Researcher: The target is a bacterial cysteine-rich small domain-containing protein.

Target sequence: MDESWRDKNYSHFSHRECEFFPCHQGVDEASFNCLFCYCPLYLMGDQCGGNFTYTASGIKDCSGCTIPHRPENYGYIIQKFSKAASKQSRET

Starting binder: GPYSRREALERAARIRVELRDNPNLSEEERRRLLERIQEIAVEYARDRLARMPGLSDGERIQSFFSDVQQIIMAGHFAAENGDMELFLNQ

Here is the predicted structure of the unmutated complex.
Amino acid sequence: MDESWRDKNYSHFSHRECEFFPCHQGVDEASFNCLFCYCPLYLMGDQCGGNFTYTASGIKDCSGCTIPHRPENYGYIIQKFSKAASKQSRET
Amino acid sequence: GPYSRREALERAARIRVELRDNPNLSEEERRRLLERIQEIAVEYARDRLARMPGLSDGERIQSFFSDVQQIIMAGHFAAENGDMELFLNQ
């Protein structure tokens, strides 16, 4: 069981004063991570690896996704974002 | 308050470095600093959107997510990899 995220004080917090907290189901509220509330992988579209749908107007809806709210996923998100950002920088 | 992009990035990065380097933060202080990073990012993104008329709803959402994640991620890169100067020059 990987709990190494607990020692990384910068990688997670719960914003319990948020009107919508917890805004997703399926994640332990004691460790619900709000740091990535606006998911860094959103801009990857269909390649984000998350659980999403599209609204009738074509807007990506991530309300069913728990990936950014699981604190153990911090490194995964940073790595995936970093890879995408590095590729975009070189190609533009 | 309205931040320039450079100011928002620098403030977020300094807070993240403080989190990395200060062993004496209480849990409450840690949480307030992380919340502060998010506030800075959101204020910056909202201010930018107010200056960009003519965007569709989808374009507004993508611009907002892009701006917010750039501010938040700058601090993480600075603390994790020491790449703040590279990130700030984008």
């Amino acid at each position: 069981m990987d709990e190494s995220w607990r020692d990384k004080n910068y990688s997670h917090f719960s914003h319990r004063e948020c009107e919508f907290f917890p805004c997703h189901q399926g994640v332990d509220e004691a460790s619900f991570n709000c740091l990535f509330c606006y998911c860094p992988l959103y801009l990857m579209g269909d390649q984000c690896g998350g659980n999403f749908t599209y609204t009738a107007s074509g807007i990506k809806d991530c309300s069913g996704c728990t990936i950014p709210h699981r604190p153990e996923n911090y490194g995964y998100i940073i790595q995936k974002f970093s890879k995408a950002a590095s590729k975009q920088s070189r190609e533009t | 308050g309205p931040y320039s992009r450079r100011e928002a990035l620098e403030r977020a990065a300094r807070i993240r470095v403080e989190l990395r380097d200060n062993p004496n933060l209480s849990e409450e202080e840690r949480r307030r600093l992380l919340e502060r990073i998010q506030e800075i990012a959101v204020e910056y993104a909202r201010d930018r959107l107010a200056r960009m008329p003519g965007l569709s709803d989808g374009e507004r959402i993508q611009s907002f997510f892009s701006d917010v994640q750039q501010i938040i991620m700058a601090g993480h890169f600075a603390a994790e990899n020491g790449d703040m100067e590279l990130f700030l020059n984008q």

Modeller: All structures and outcomes here are computed predictions, not measurements.

Researcher: Is changing the binder's glutamine 69 to phenylalanine and glutamate 80 to arginine predicted to improve on the start?

Modeller: No, it is a step backward, so the start remains the current lead. Gln69 rests against target Pro40 and Phe81, and Glu80 against target Tyr74. The candidate cannot be placed reliably on the target, and either substitution could be responsible.

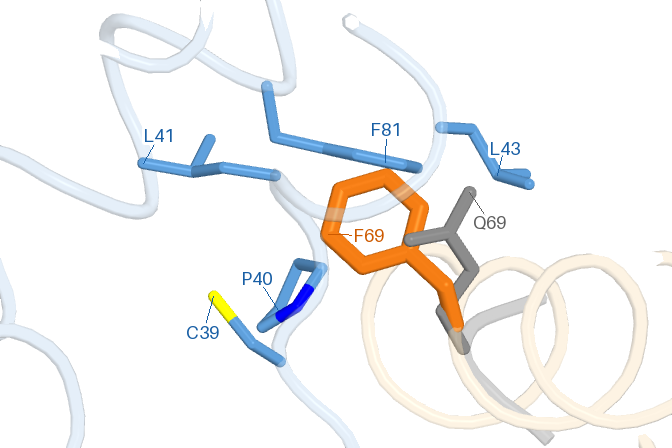
Glutamine 69 to phenylalanine, overlaid on the lead's pose near target Pro40 and Phe81, with the old side chain gray, the new one orange and target residues blue. In every panel, a dashed line is a polar contact in that particular model; the description keeps to bonds found in a majority of the models.

Researcher: True or false: histidine 76 to tryptophan would favor binding.

Modeller: False; predicted binding weakens. His76 touches target Leu35, Tyr74 and Ile78 and hydrogen-bonds to that tyrosine. Tryptophan gives no dependable pose, perhaps because its double ring is too bulky here.

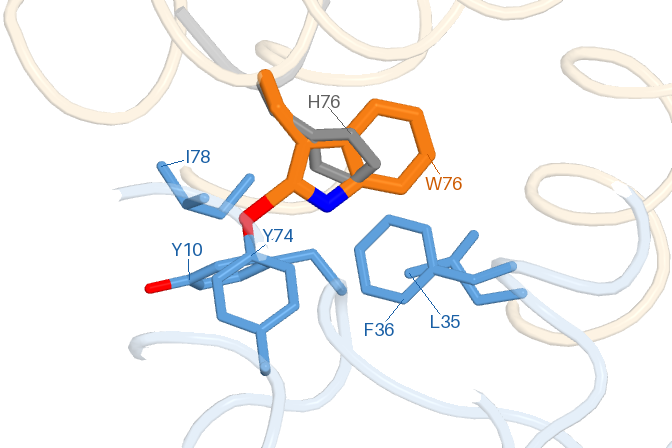
Histidine 76 to tryptophan, near target Leu35, Tyr74 and Ile78.

Researcher: Assume arginine 30 to leucine and glutamine 62 to isoleucine. Is binding predicted to drop?

Modeller: Yes, it is. Arg30 hydrogen-bonds to the target backbone at Asn9 and His12, while Gln62 meets target Leu43. The candidate's placement is uncertain. Leucine's side chain cannot make those bonds, which may contribute.

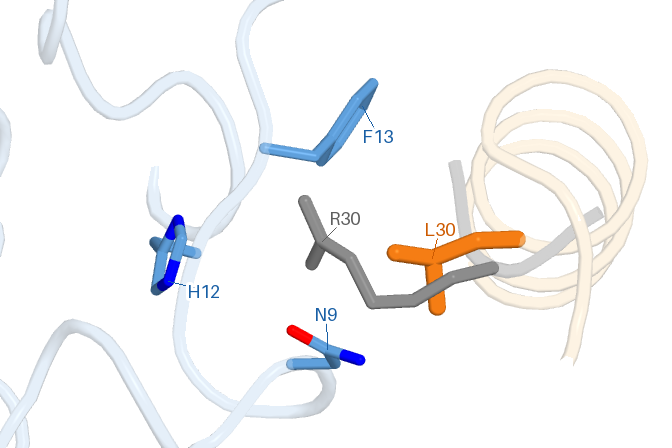
Arginine 30 to leucine, near target Asn9 and His12.

Researcher: Is valine 42 to alanine with phenylalanine 77 to glycine harmful or helpful?

Modeller: Harmful, by the prediction. Val42 lies against target Tyr38, and Phe77 against target Ser82. No clear binding mode emerges. Both substitutions remove packing surface, and glycine may also loosen the binder's third helix.

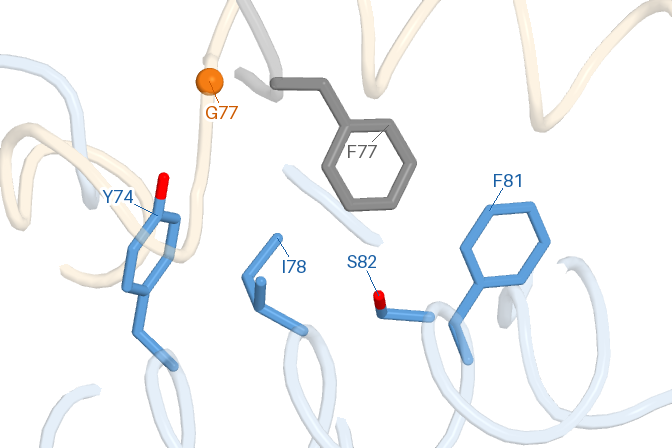
Phenylalanine 77 to glycine, overlaid on the lead's pose near target Phe81 and Ser82.

Researcher: Does leucine 19 to serine with arginine 31 to lysine favor binding or disfavor it?

Modeller: It disfavors predicted binding. Leu19 contacts target Tyr10 and makes a backbone hydrogen bond to target Asn9; Arg31 only grazes target Phe13. The new contacts are uncertain, though small, polar serine would plausibly cover the tyrosine less well.

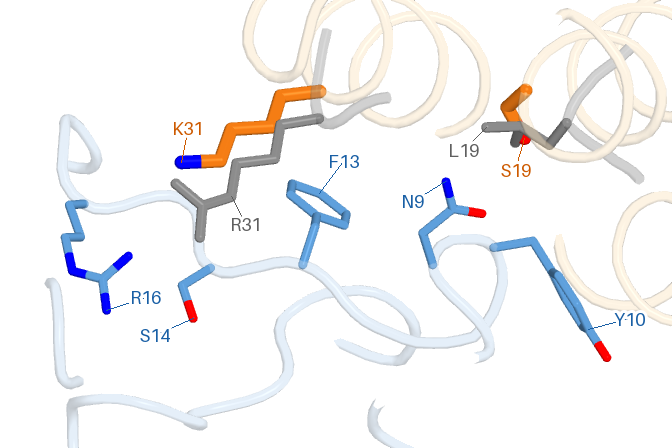
Leucine 19 to serine and arginine 31 to lysine, near target Asn9, Tyr10 and Phe13.

Researcher: Is isoleucine 61 to methionine predicted to beat the current lead?

Modeller: No, it is roughly equal and is not kept. Ile61 sits against target Tyr42 and Ile59, which methionine merely brushes. Close packing here may therefore matter little.

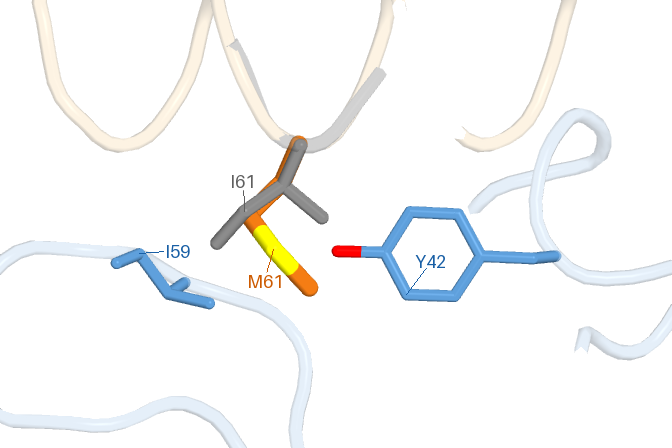
Isoleucine 61 to methionine, near target Tyr42 and Ile59.

Researcher: True or false: arginine 31 to phenylalanine would favor binding.

Modeller: False; it is expected to weaken binding. Arg31, on the second helix, hardly reaches target Phe13, and the candidate has no trustworthy pose. The contacts do not explain this loss.

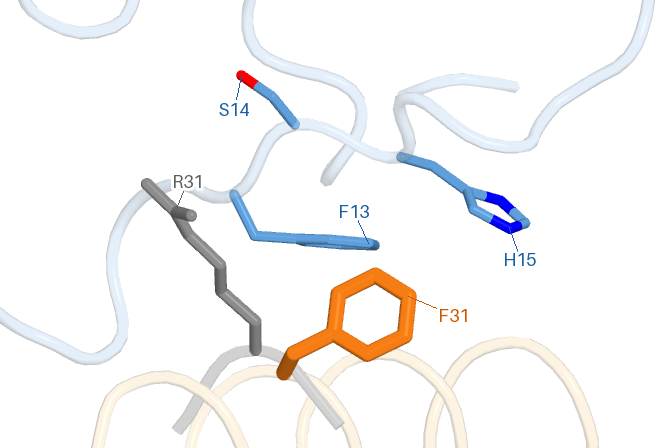
Arginine 31 to phenylalanine, near target Phe13, Ser14 and His15.

Researcher: With glutamine 62 to arginine and methionine 73 to arginine, is binding predicted to drop?

Modeller: Yes, it falls. Gln62 touches target Leu43, and Met73 nestles among target Phe36, Pro40, Ile78 and Phe81. The new arrangement is unresolved, but such nonpolar surroundings probably suit charged side chains poorly.

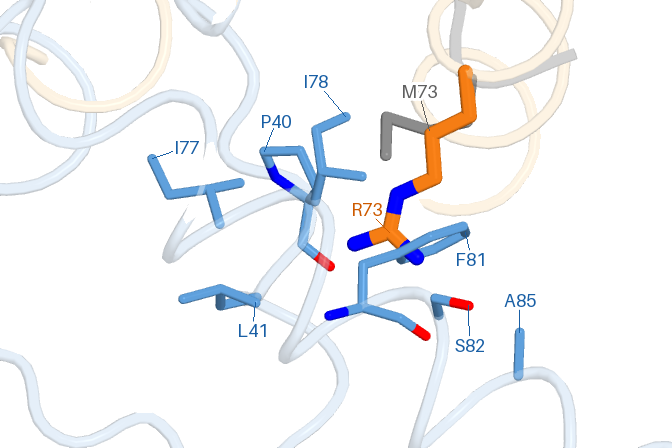
Methionine 73 to arginine, overlaid on the lead's pose near target Pro40, Ile78 and Phe81.

Researcher: Is glutamine 69 to glutamate with methionine 73 to proline harmful or helpful?

Modeller: Harmful, as modelled. Both original residues contact target Pro40 and Phe81, and the candidate finds no convincing position. Glutamate would bring charge to a hydrophobic patch, while proline could distort the third helix.

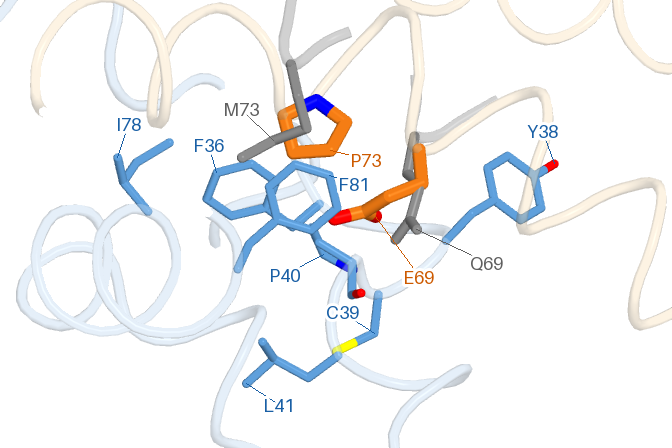
Glutamine 69 to glutamate and methionine 73 to proline, overlaid on the lead's pose near target Pro40 and Phe81.

Researcher: Does arginine 31 to methionine with histidine 76 to methionine favor binding or disfavor it?

Modeller: Neither, the prediction suggests, so the lead stands. Met31 skims target Phe13 and Ser14. Met76 loses histidine's hydrogen bond but keeps its packing partners and adds target Phe36. Binder Arg20 and Ala79 reach target Tyr10, and binder Glu80 forms a salt bridge with target Lys8. The gains and losses may cancel.

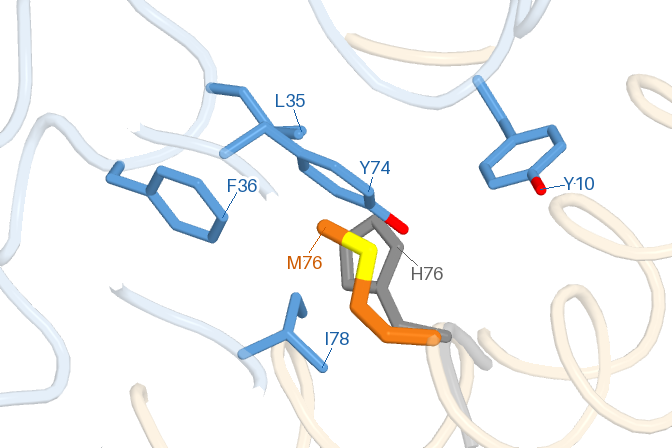
Histidine 76 to methionine, near target Leu35, Phe36, Tyr74 and Ile78.

Researcher: Is leucine 34 to serine with histidine 76 to arginine a predicted improvement?

Modeller: No, a step backward. Leu34 lies against target Tyr10 and Phe13, and His76 also has largely hydrophobic neighbors. Without a reliable pose, lost packing at 34 and an awkward charge at 76 both remain possible causes.

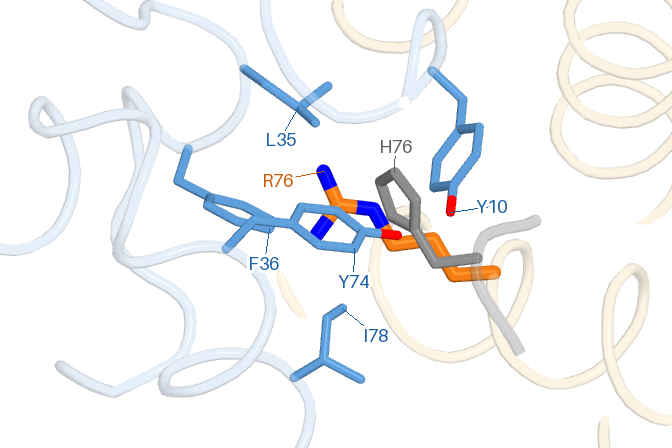
Histidine 76 to arginine, overlaid on the lead's pose near target Leu35, Tyr74 and Ile78.

Researcher: True or false: leucine 19 to valine with isoleucine 61 to phenylalanine would favor binding.

Modeller: False; predicted binding is about level, and neither is kept. Val19 touches target Asn9 and Tyr10 without the backbone hydrogen bond. Phe61 retains target Tyr42 but loses target Ile59. New contacts elsewhere, including binder Met73 with target Ile77, may compensate.

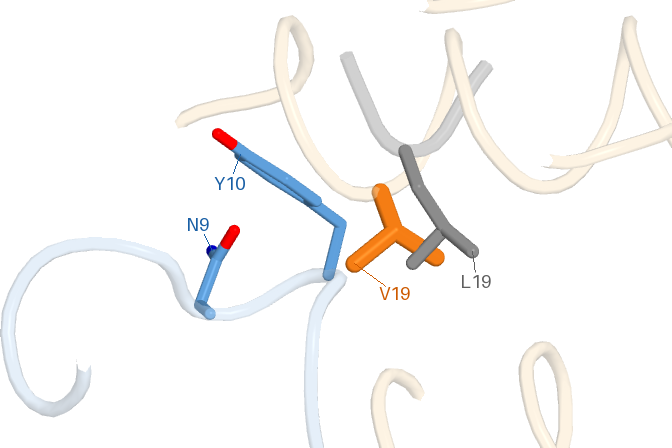
Leucine 19 to valine, near target Asn9 and Tyr10.

Researcher: Assume glutamate 35 to isoleucine and glutamine 69 to asparagine. Is binding predicted to drop?

Modeller: No, it is predicted to rise greatly, and this becomes the current lead. Glu35 touches target Phe13 but sits near the like charge of target Glu17. Ile35 removes that likely repulsion and contacts both target Phe13 and His15. The shorter Asn69 stays against target Pro40 and Phe81 and adds a hydrogen bond to the backbone of target Tyr38. Either substitution or both could drive the gain, which comes despite binder Arg16 and Leu19 easing off target Tyr10.

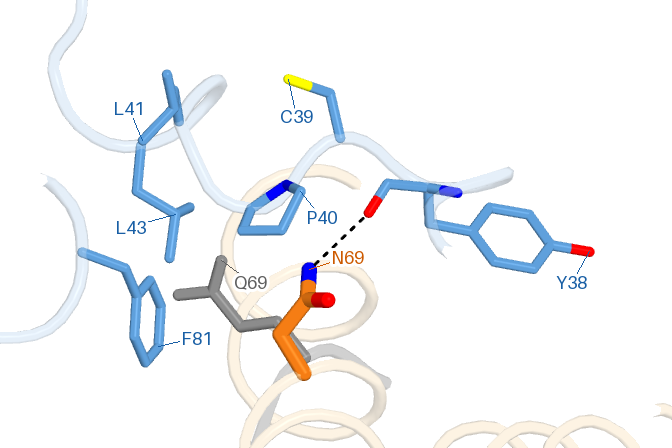
Glutamine 69 to asparagine, near target Tyr38, Pro40 and Phe81.

Researcher: On that lead, is arginine 30 to lysine with phenylalanine 64 to histidine harmful or helpful?

Modeller: Harmful to predicted binding. Lys30 hydrogen-bonds to target Asn9 but no longer bridges the target backbone at Asn9 and His12, as arginine's broad guanidinium group does. His64 still meets target Tyr38, with a smaller, more polar ring. Either change could matter.

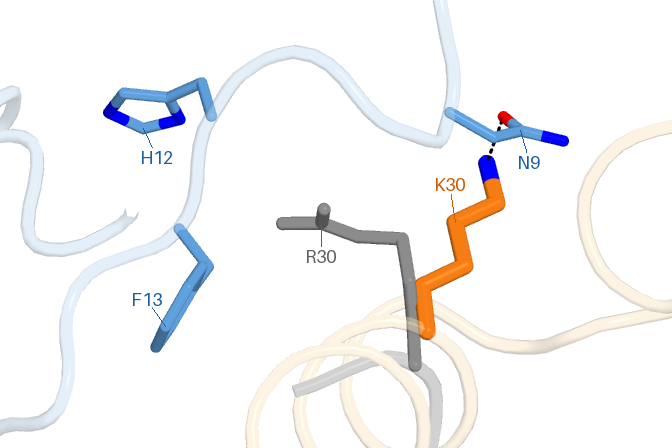
Arginine 30 to lysine, near target Asn9 and His12.

Researcher: Does histidine 76 to isoleucine favor binding or disfavor it?

Modeller: It favors predicted binding and is carried forward. In the lead, His76 touches target Tyr74 and Ile78 and hydrogen-bonds to the tyrosine. Ile76 gives up that bond and fits against target Leu35, Phe36 and Tyr74, while binder Glu80 gains contact with target Lys8 and a hydrogen bond to target Tyr10. Given the tryptophan, methionine and arginine candidates, a compact, branched hydrophobic residue seems to suit this spot best.

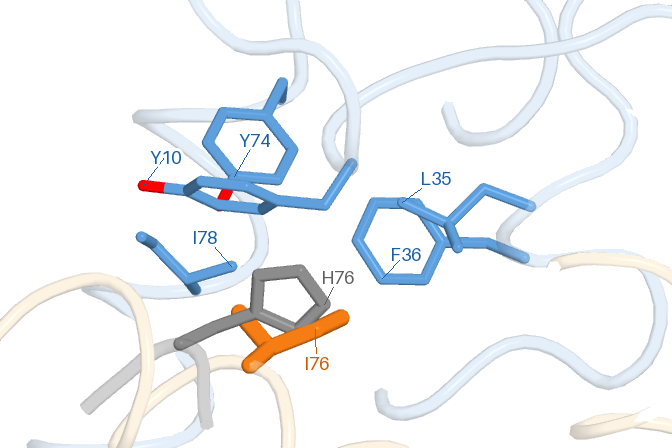
Histidine 76 to isoleucine, near target Leu35, Phe36 and Tyr74.

Researcher: Is arginine 16 to methionine with leucine 19 to isoleucine predicted to improve on the current lead?

Modeller: Yes, and both are kept. Arg16 has only glancing contact with target Tyr10, whereas Met16 settles against it. Ile19 preserves the backbone hydrogen bond to target Asn9 and adds packing with target Asn9 and Tyr10. Binder Arg20 also reaches that tyrosine, so the first helix probably covers its ring better.

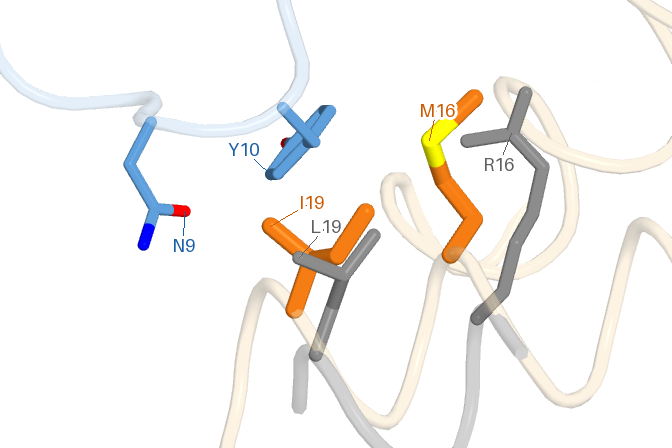
Arginine 16 to methionine and leucine 19 to isoleucine, near target Asn9 and Tyr10.

Researcher: True or false: leucine 34 to tyrosine with methionine 73 to leucine would favor binding.

Modeller: False; predicted binding is far worse. Tyr34 keeps leucine's partners and adds hydrogen bonds to the target backbone at Asn9, Tyr10 and His12. However, Leu73 loses methionine's contact with target Phe36, and binder Gln38 loses its bond to the backbone of target Leu35. Tyrosine may displace its neighbors, or leucine may lack the necessary reach. Added hydrogen bonds do not guarantee a gain.

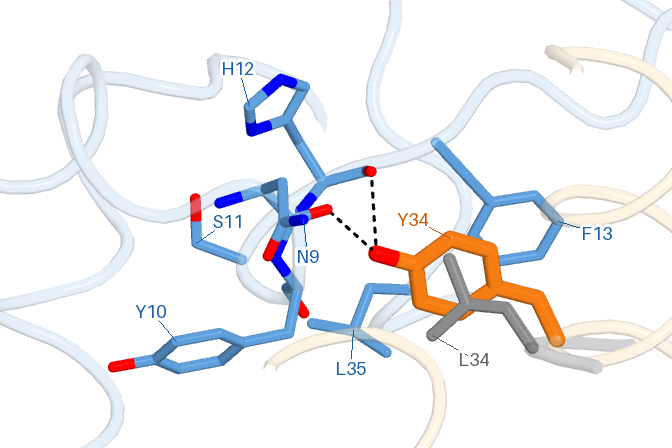
Leucine 34 to tyrosine, near target Asn9, Tyr10, His12 and Phe13.

Researcher: Assume arginine 30 to tyrosine. Is binding predicted to drop?

Modeller: Yes, so arginine stays. Tyr30 scarcely reaches target Asn9, and the bonds to the target backbone at Asn9 and His12 disappear. This lone substitution supports the inference that arginine's bridge matters, consistent with the leucine and lysine candidates.

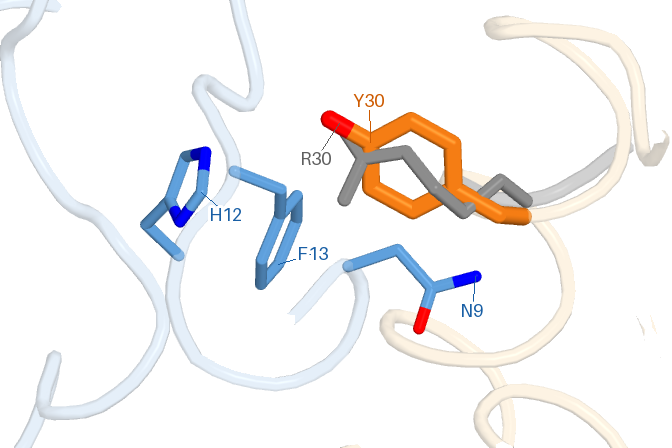
Arginine 30 to tyrosine, near target Asn9 and His12.

Researcher: Which candidate is best overall?

Modeller: The one combining arginine 16 to methionine, leucine 19 to isoleucine, glutamate 35 to isoleucine, glutamine 69 to asparagine and histidine 76 to isoleucine. It is predicted to bind far better than the start, with a confidently modelled interface.

Its sequence: GPYSRREALERAARIMVEIRDNPNLSEEERRRLLIRIQEIAVEYARDRLARMPGLSDGERIQSFFSDVNQIIMAGIFAAENGDMELFLNQ

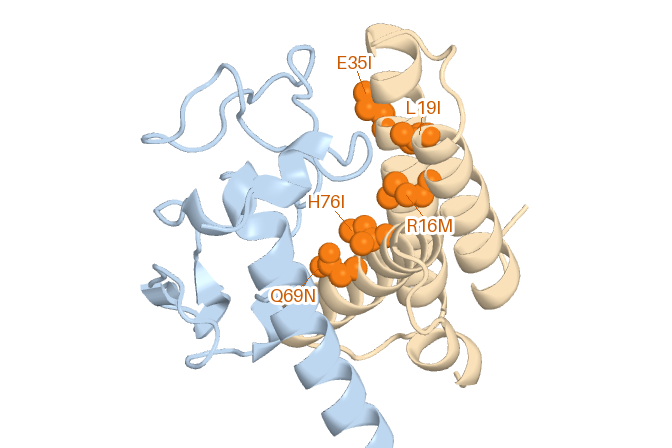
The whole final complex, with the target pale blue, the binder pale orange and side chains that differ from the start as orange spheres.

Researcher: What does this target want from a binder?

Modeller: The predictions favor nonpolar side chains at binder positions 16, 19, 34 and 35, covering target Tyr10 and Phe13. On the third helix, they favor long, flexible Met73 and compact Ile76 against the hydrophobic patch around target Phe36 and Ile78. Binder Val42, Phe64, Phe65 and Val68 surround target Tyr38, while position 61 tolerates other hydrophobic residues.

The favored design also bonds to the target backbone through polar side chains: Arg30 to target Asn9 and His12, Gln38 to target Cys34 and Leu35, and Asn69 to target Tyr38 and Cys39.

Single substitutions argue against tyrosine at binder position 30, phenylalanine at 31 and tryptophan at 76. Less certainly, because the changes come in pairs, the predictions disfavor negative charge near target Glu17, charge in the hydrophobic patch, serine or tyrosine at binder position 34, and glycine or proline in the third helix.